The site on this cyanobacterial protein, a putative thioesterase domain, posed a problem of mixed chemistry. Its helices and adjoining loops placed aliphatic and aromatic side chains among glutamines, histidines and an aspartate, so a binder had to cover nonpolar surface without stranding the polar groups beside it.

The target sequence was: MTSDCTAVEQYLHEHIPISAAMAVTVSAIHPQVILSVPLQPNINHRQTGFGGSISTLAILSAWTFVHIQLQPLPKPYRIVIQDNSVEYLQPVTSDFEARCASPSPETWQRFLKILQRKGKSRIQLAAEVYAVDQLVGTFTGNYVALDIQKA

The starting binder, a 124-residue nanobody, was: EVQLVESGGRLVRTGGSLRLSCAASGFTSSYYAIGWFRQAPGKEREVVAAITSGAGTTWHADFVKGRFTISRDNAKNTVYLQMNSLKPEDTAVYYCAAAGYLGKVYREEDYAYWGQGTQVTVSS

Structure prediction before any mutation:
């Protein structure tokens, strides 16, 4: 019997294959989206967390948040990132995870209202990257959702 | 164990308002959507509205848009259906139900957990 976290993880690996190469797991989808990776496949030349993996995990955490919110709806939506910023605070020497911050209800409802009315909407999302309990990175990204039938 | 308990159904006059409640318990770690369905005598059960966990993404069937609003109070783990401008054809047993991540809000078969229902009667 497959849990919702397992189902989301399988979706990511199938449709975003780099997530499988990074060994991404879905540790939680409620109340917060948390994506985790082991250090080993995600090392740089100095044997610490590769900055590209750190940024990708953060990008995926927020992408996954939007995906699971929109997936139950009748209309098919495409979700793309428009731009982002990542700050790397410390070398990463252990397994790490990205925790997507939930937007305020007001921000989410505005995003959804515009998306349903106009077929296109933008939202800024944030995530934090932790190695165990140590904050090692911060992320903000601007995402666009598009109604595939209107795009 | 997942449990859903509806309340708030009663007799109201045409044009009146009513708020239904769905108290949810027993969800341990699953992401879910809560939907409201209704079944009038002699008719098939139909989806009315749904709301997801987390951000509270909402969806409403076309026949209730503008009259019914689904909402959630996460602190109370309760989903509401605010029903305004009620008509006699809104008379039905109203059910809340829960679906997991893979479920589509509009598909009855994707809802695994169901409440017992609450009767709403709209008099002319």
């Amino acid at each position: 019997m497959t849990s919702d976290c397992t189902a989301v993880e399988q979706y990511l690996h199938e449709h975003i294959p780099i997530s499988a190469a990074m060994a991404v797991t879905v540790s939680a989808i409620h109340p917060q989206v948390i994506l985790s990776v082991p250090l080993q496949p995600n090392i740089n030349h100095r044997q610490t967390g590769f900055g590209g993996s750190i940024s990708t995990l953060a990008i995926l955490s927020a992408w996954t948040f939007v995906h699971i919110q929109l997936q139950p709806l009748p209309k098919p939506y495409r979700i793309v990132i428009q731009d982002n910023s990542v700050e790397y605070l410390q070398p990463v020497t252990s397994d790490f995870e990205a925790r997507c911050a939930s937007p305020s209800p007001e921000t989410w409802q505005r995003f959804l209202k515009i998306l349903q009315r106009k077929g296109k909407s933008r939202i800024q999302l944030a995530a934090e990257v932790y190695a165990v309990d140590q904050l090692v990175g911060t992320f903000t990204g601007n995402y666009v959702a598009l109604d595939i039938q209107k795009a | 164990e997942v449990q859903l308990v509806e309340s708030g159904g009663r007799l109201v006059r045409t044009g009146g308002s009513l708020r239904l409640s769905c108290a949810a318990s027993g969800f341990t770690s699953s992401y879910y959507a809560i939907g409201w369905f209704r079944q009038a005598p002699g008719k098939e059960r139909e989806v009315v509205a749904a709301i997801t966990s987390g951000a509270g993404t909402t969806w409403h069937a076309d026949f209730v848009k503008g009259r019914f609003t689904i909402s959630r109070d996460n602190a109370k783990n309760t989903v509401y259906l605010q029903m305004n401008s009620l008509k006699p054809e809104d008379t039905a047993v109203y059910y809340c139900a829960a679906a997991g991540y893979l479920g589509k809000v509009y598909r009855e078969e994707d809802y695994a957990y169901w409440g017992q229902g609450t009767q709403v009667t709209v008099s002319s």

Nothing here was measured, and every structure and outcome is a computed prediction. Numbering runs sequentially along each chain and follows no antibody scheme. All swaps were made in the binder, and each was compared with the current lead, initially the starting design.

Round 1 swapped Y to Q at position 31 in CDR1, where the tyrosine lay against target I29 and I68 and its backbone hydrogen-bonded to target D4. The predicted verdict was impaired binding. The glutamine exchanged these contacts for target H30, and binder W59 left target L73. New contacts elsewhere apparently did not compensate for removing a ring from the isoleucines.

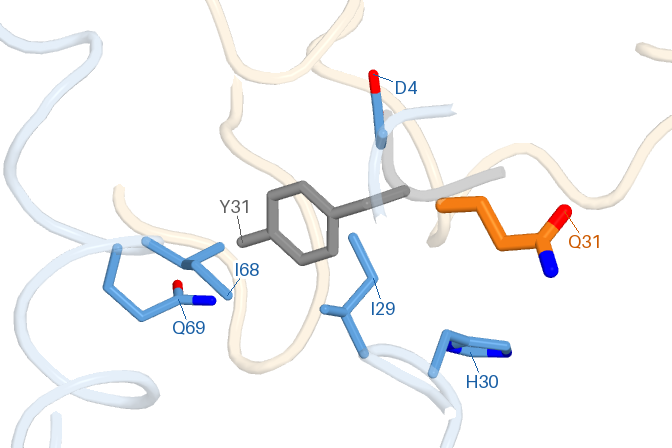
Y to Q at position 31, with the old side chain gray, the new one orange, and target D4, I29, H30, I68 and Q69 blue. These views use one predicted model apiece and draw its polar contacts as dashes; the text counts only contacts that most of the models share.

Round 2 changed S to E at position 53 in CDR2, whose backbone hydrogen-bonded to target Q69. Engineered into the current lead, the swap roughly preserved predicted binding and was not kept. The glutamate rested against target H30 and the Q69 bond disappeared, perhaps an even trade.

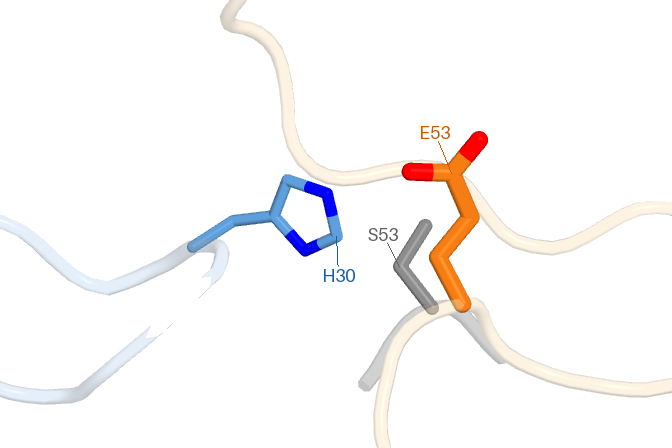
S to E at position 53, beside target H30.

Round 3 swapped A to T at position 55, a CDR2 alanine nestled among target F65, Q69 and W108. The variant was predicted to be a far worse binder than the current lead. It could not be placed reliably on the target, possibly because a branched, partly polar side chain overfilled a space suited to a methyl group.

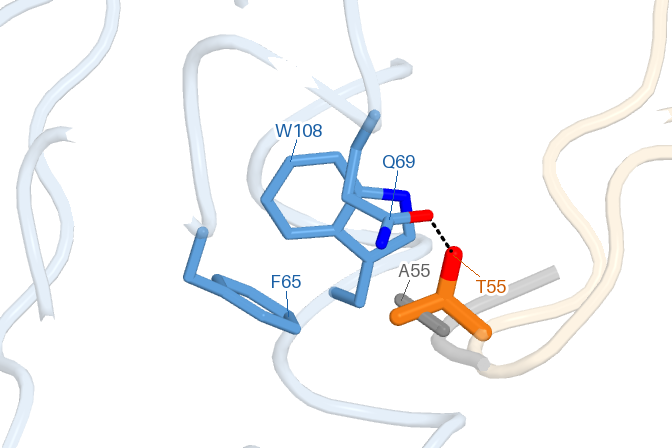
A to T at position 55, with target F65, Q69 and W108.

Round 4 changed K to D at position 104 in CDR3. The lysine had hydrogen-bonded to the backbone of target Q71 and lain along target P72. Modelling flagged the variant as probably far looser than the current lead. No dependable pose emerged, but a short, negative aspartate cannot donate a hydrogen bond to a backbone carbonyl as lysine can, which may explain the loss.

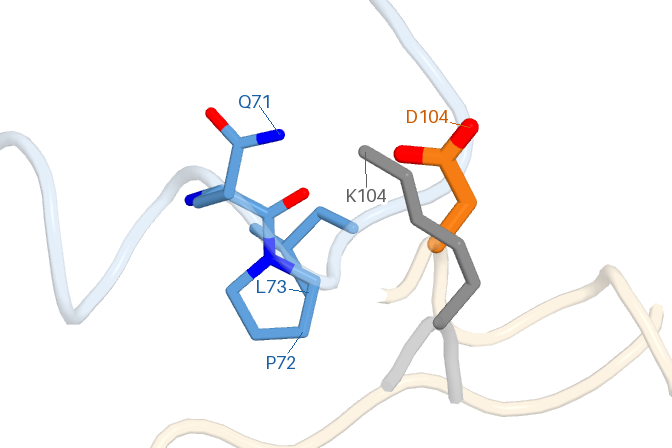
K to D at position 104, with target Q71, P72 and L73.

Round 5 swapped Y to N at position 31, again replacing the ring that covered target I29 and I68. So edited, the binder was expected to bind less strongly. The asparagine touched target H30 instead, and binder A55 drew away from target F65 and Q69. Neither amide seemed able to replace the tyrosine's nonpolar surface.

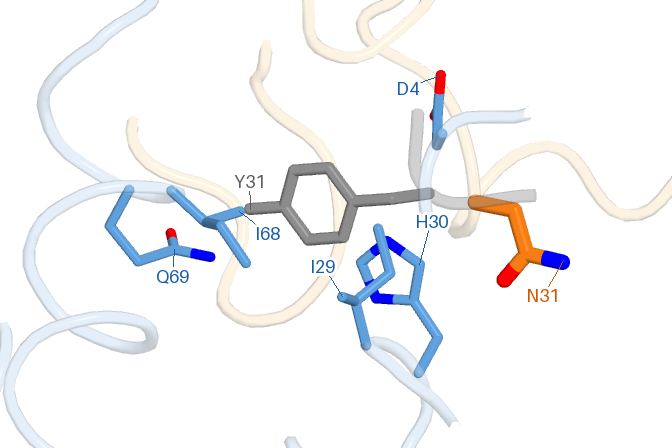
Y to N at position 31, with target D4, I29, H30, I68 and Q69.

Round 6 changed T to I at position 57 in CDR2. The threonine had hydrogen-bonded to target Q69 and W108 while touching target L73 and L112. The computed verdict was severe impairment. The model gave no trustworthy pose; isoleucine retains the branching but puts an ethyl group in place of the hydroxyl, so lost hydrogen bonding and added bulk were both plausible causes.

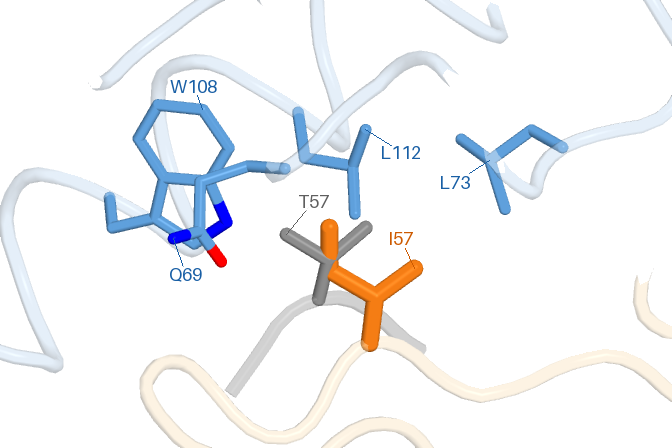
T to I at position 57, with target Q69, L73, W108 and L112.

Round 7 combined S to G at position 53 with Y to F at position 106 in CDR3. The serine's backbone had bonded to target Q69, and the tyrosine had rested on target P74. Together the swaps loosened predicted binding. Binder F106 still met P74, but G53 only grazed target H30 and Q69. Binder T52 and T57 lost their hydrogen bonds to Q69, although the A55 backbone gained one. A disturbed CDR2 network was a possible cause, but neither swap was tested alone.

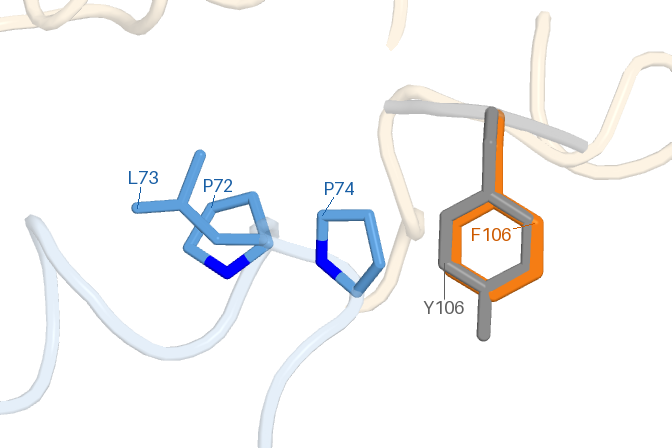
Y to F at position 106, with target P72, L73 and P74.

Round 8 swapped Y to D at position 106, replacing the ring on target P74. The variant was a better predicted binder and became the current lead. The aspartate kept the P74 contact, binder V105 now reached P74 too, and binder K104 gained a hydrogen bond to the backbone of target L73. The smaller, charged residue may have helped CDR3 settle against this target loop.

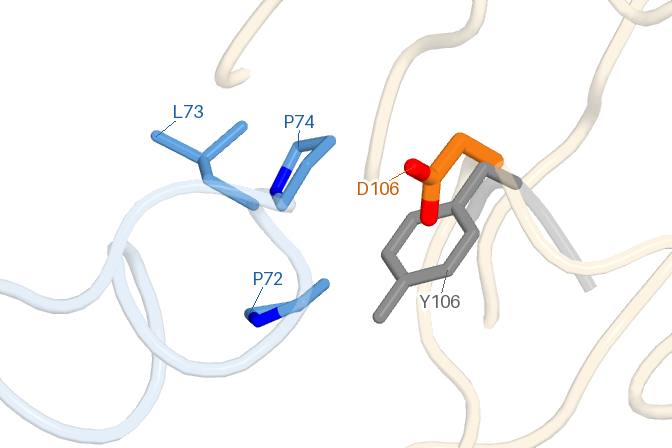
Y to D at position 106, with target P72, L73 and P74.

Round 9 changed K to M at position 104, where the lysine now bonded to the backbones of target Q71 and L73 and lay along P72. The prediction marked this variant as probably looser than the current lead. Methionine preserved the P72 contact without the hydrogen bonds, and binder L102 left target A7. The lysine's amine therefore seemed to contribute something its hydrocarbon stem could not.

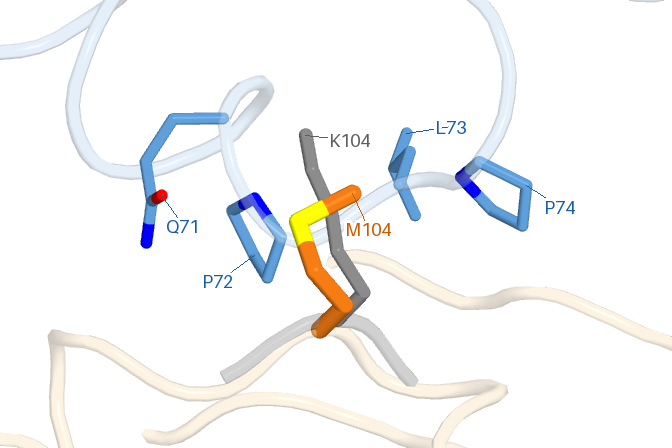
K to M at position 104, with target Q71, P72, L73 and P74.

Round 10 swapped T to S at position 57, which bonded to target Q69 and W108 and touched L73 and L112. The edited binder was expected to bind about as strongly, and the threonine stayed. Serine retained the hydrogen bonds, added one to the Q69 backbone and lost L112. Set beside the isoleucine result, this suggested that a small hydroxyl-bearing residue mattered more than the methyl group.

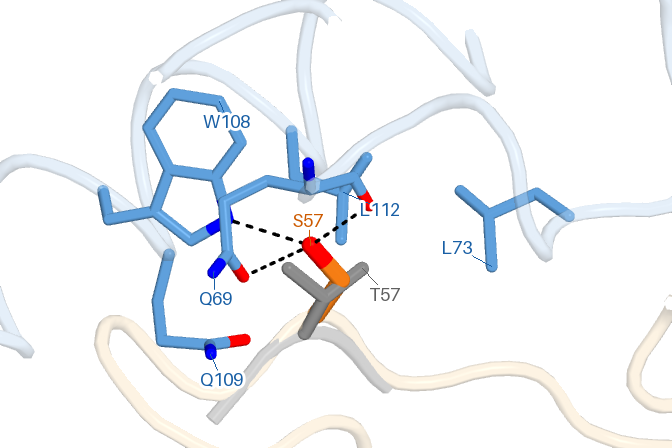
T to S at position 57, with target Q69, L73, W108, Q109 and L112.

Round 11 paired T to M at position 57 with K to G at position 104. The threonine had bonded to target Q69 and W108, and the lysine to the target backbone at Q71 and L73. The predicted result was a large impairment. No reliable pose was found. Each swap removed a hydrogen-bonding side chain, a likely cost, but their shares could not be separated.

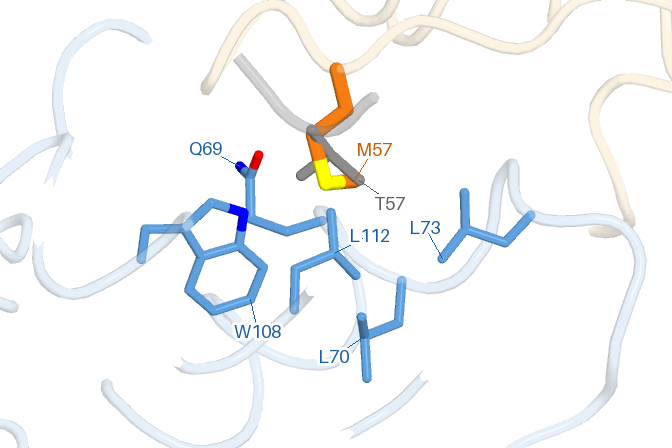
T to M at position 57, with target Q69, L70, L73, W108 and L112.

Round 12 changed D to S at position 106, where the aspartate sat against target P74. Built into the current lead, the swap weakened modelled binding. Serine scarcely reached P74, which suggested that small size alone did not account for the aspartate's advantage. Its reach or charge may have mattered, though no salt bridge to the target was seen.

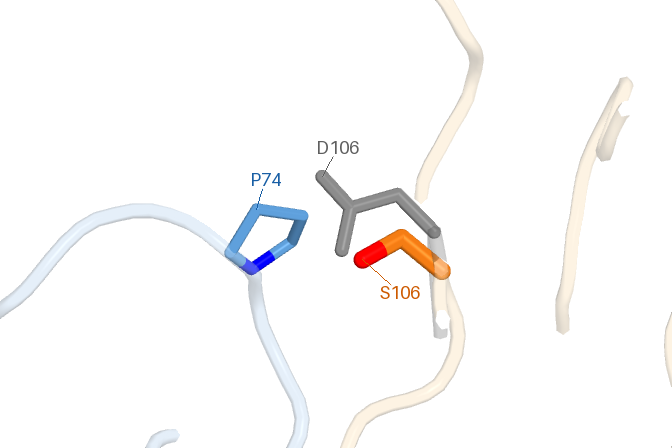
D to S at position 106, beside target P74.

Round 13 combined L to Q at position 102 with V to A at position 105, both in CDR3. The leucine had touched target A7, while the valine had touched target P72 and P74 and shared a backbone-to-backbone hydrogen bond with P72. The variant was computed to be a better binder, and both swaps entered the current lead. Binder Q102 still met A7, A105 kept only the backbone bond, and T57 gained a bond to the backbone of target Q69. Neither hydrophobic side chain appeared essential, but the gain could not be assigned to either swap.

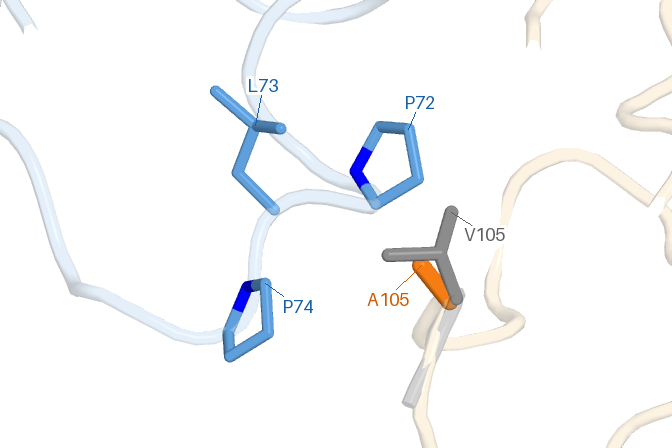
V to A at position 105, with target P72, L73 and P74.

Round 14 swapped Y to K at position 101. This CDR3 tyrosine had sat among target D4, A7, V8, H67, I68 and Q71, hydrogen-bonding to H67 through its hydroxyl and to D4 through its backbone. Modelling flagged the variant as probably much looser than the current lead. The lysine merely brushed D4, binder Y31 lost its packing on target I29 and I68, and binder S53 lost its bond to target Q69. The ring likely anchored the wider interface, a role that a flexible cation did not fill even near an aspartate.

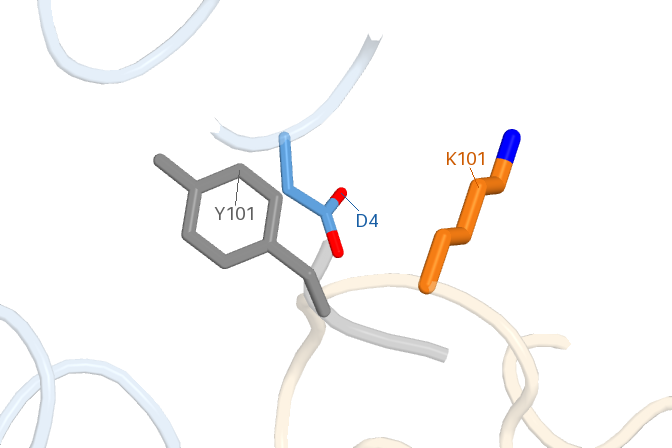
Y to K at position 101, with the old binder laid onto the new pose beside target D4.

Round 15 changed Q to G at position 102, where the glutamine touched target A7. With this swap the binder was predicted to bind more strongly, and it became the current lead. The A7 contact vanished, but the backbones of binder G102 and G103 now hydrogen-bonded to target Q71. Glycine's conformational freedom probably let the loop turn its main chain toward that residue.

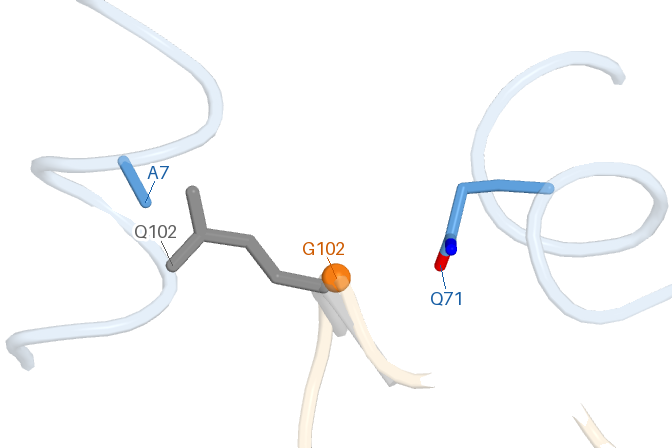
Q to G at position 102, with target A7 and Q71.

Round 16 swapped T to L at position 52 in CDR2, where the threonine hydrogen-bonded to target Q69. The predicted verdict was greatly impaired binding. Leucine lay against target Q69 and P72 without that bond, and binder G56 lost its backbone bond to target Q109. The larger, nonpolar side chain may have both deprived Q69 of a partner and displaced the loop.

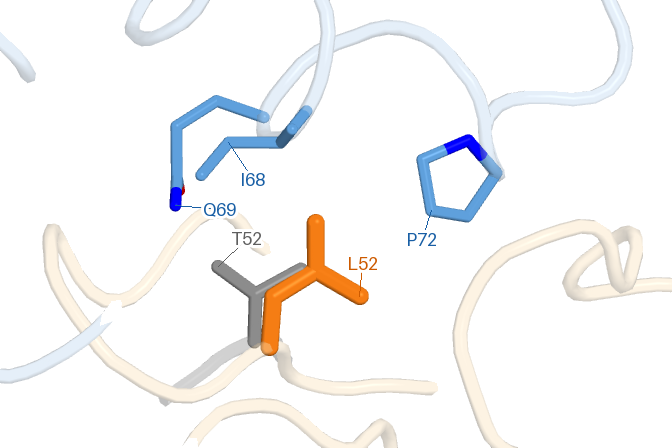
T to L at position 52, with target I68, Q69 and P72.

Round 17 changed G to H at position 56, the CDR2 residue whose backbone bonded to target Q109. Introduced into the current lead, the swap loosened predicted binding. The Q109 bond survived, but binder Y31 lost target I29 and I68, while binder Y32 took up I68 and P72. The local contacts did not explain the result, though the shift in CDR1 may have contributed.

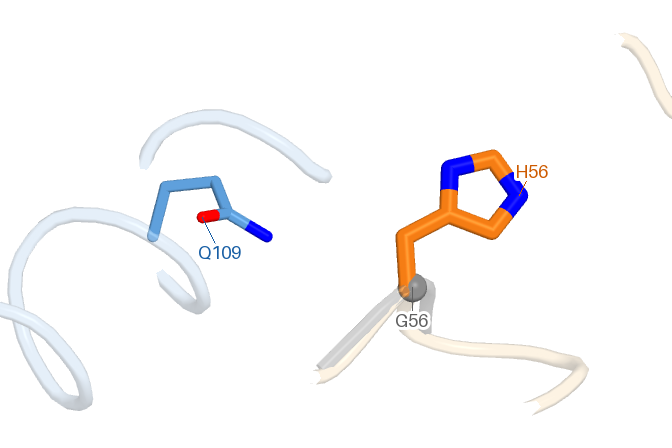
G to H at position 56, beside target Q109.

Round 18 swapped K to R at position 104, where the lysine lay along target P72 and bonded to the backbones of Q71 and L73. The variant was a worse predicted binder than the current lead. Arginine only skimmed target Q71, P72 and P74. Positive charge thus seemed insufficient, and the variants at this position together pointed to lysine's particular reach and compact amine.

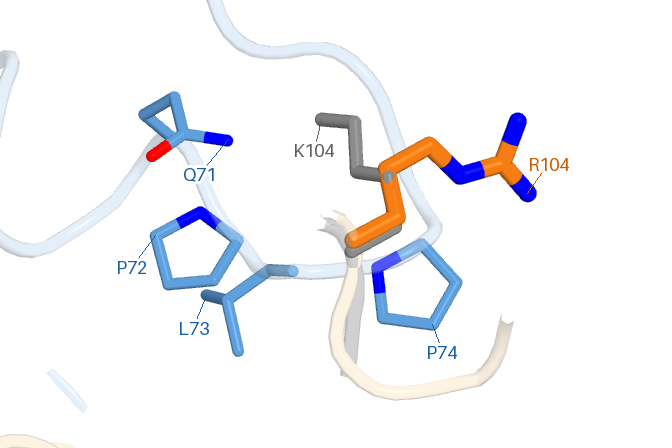
K to R at position 104, with target Q71, P72, L73 and P74.

The best design overall was the lead from round 15: EVQLVESGGRLVRTGGSLRLSCAASGFTSSYYAIGWFRQAPGKEREVVAAITSGAGTTWHADFVKGRFTISRDNAKNTVYLQMNSLKPEDTAVYYCAAAGYGGKADREEDYAYWGQGTQVTVSS

It carried L to G at position 102, V to A at position 105 and Y to D at position 106. It was predicted to bind far better than the starting design, and its interface was modelled with confidence.

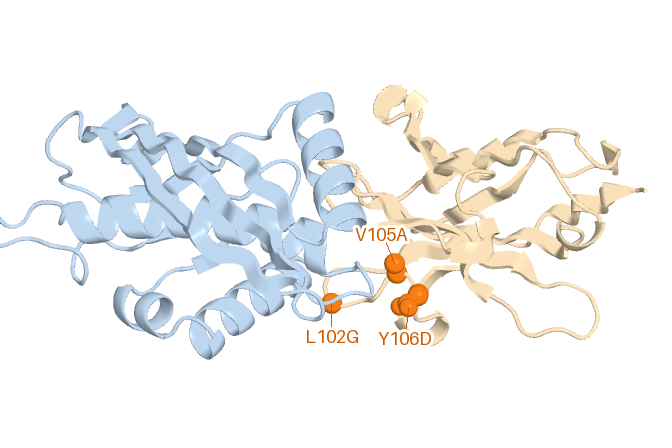
The whole final complex, with the target pale blue, the binder pale orange and the side chains that differ from the start as orange spheres.

Overall, the predictions favored a binder anchored by tyrosines, with Y101 lodged among the target's helical residues and Y31 covering target I29 and I68. In CDR2 they favored small residues: threonine at 52 and threonine or serine at 57 to hydrogen-bond with target Q69, alanine at 55 against target F65 and W108, and glycine at 56. Binder T58, bonded through its backbone to target Q116, and W59, resting on target L73 and P74, also joined the final interface but were never varied.

In CDR3 the predictions favored hydrogen bonding that involved the main chain of either partner. That meant glycine at 102 beside target Q71, lysine at 104 reaching the target's backbone, and aspartate at 106 against target P74. Alanine sufficed at 105, though it was introduced only alongside another swap. The predictions disfavored amides at 31, lysine at 101, added bulk at 52, 55, 56 or 57, serine in place of the aspartate at 106, and every replacement tried for K104, including arginine.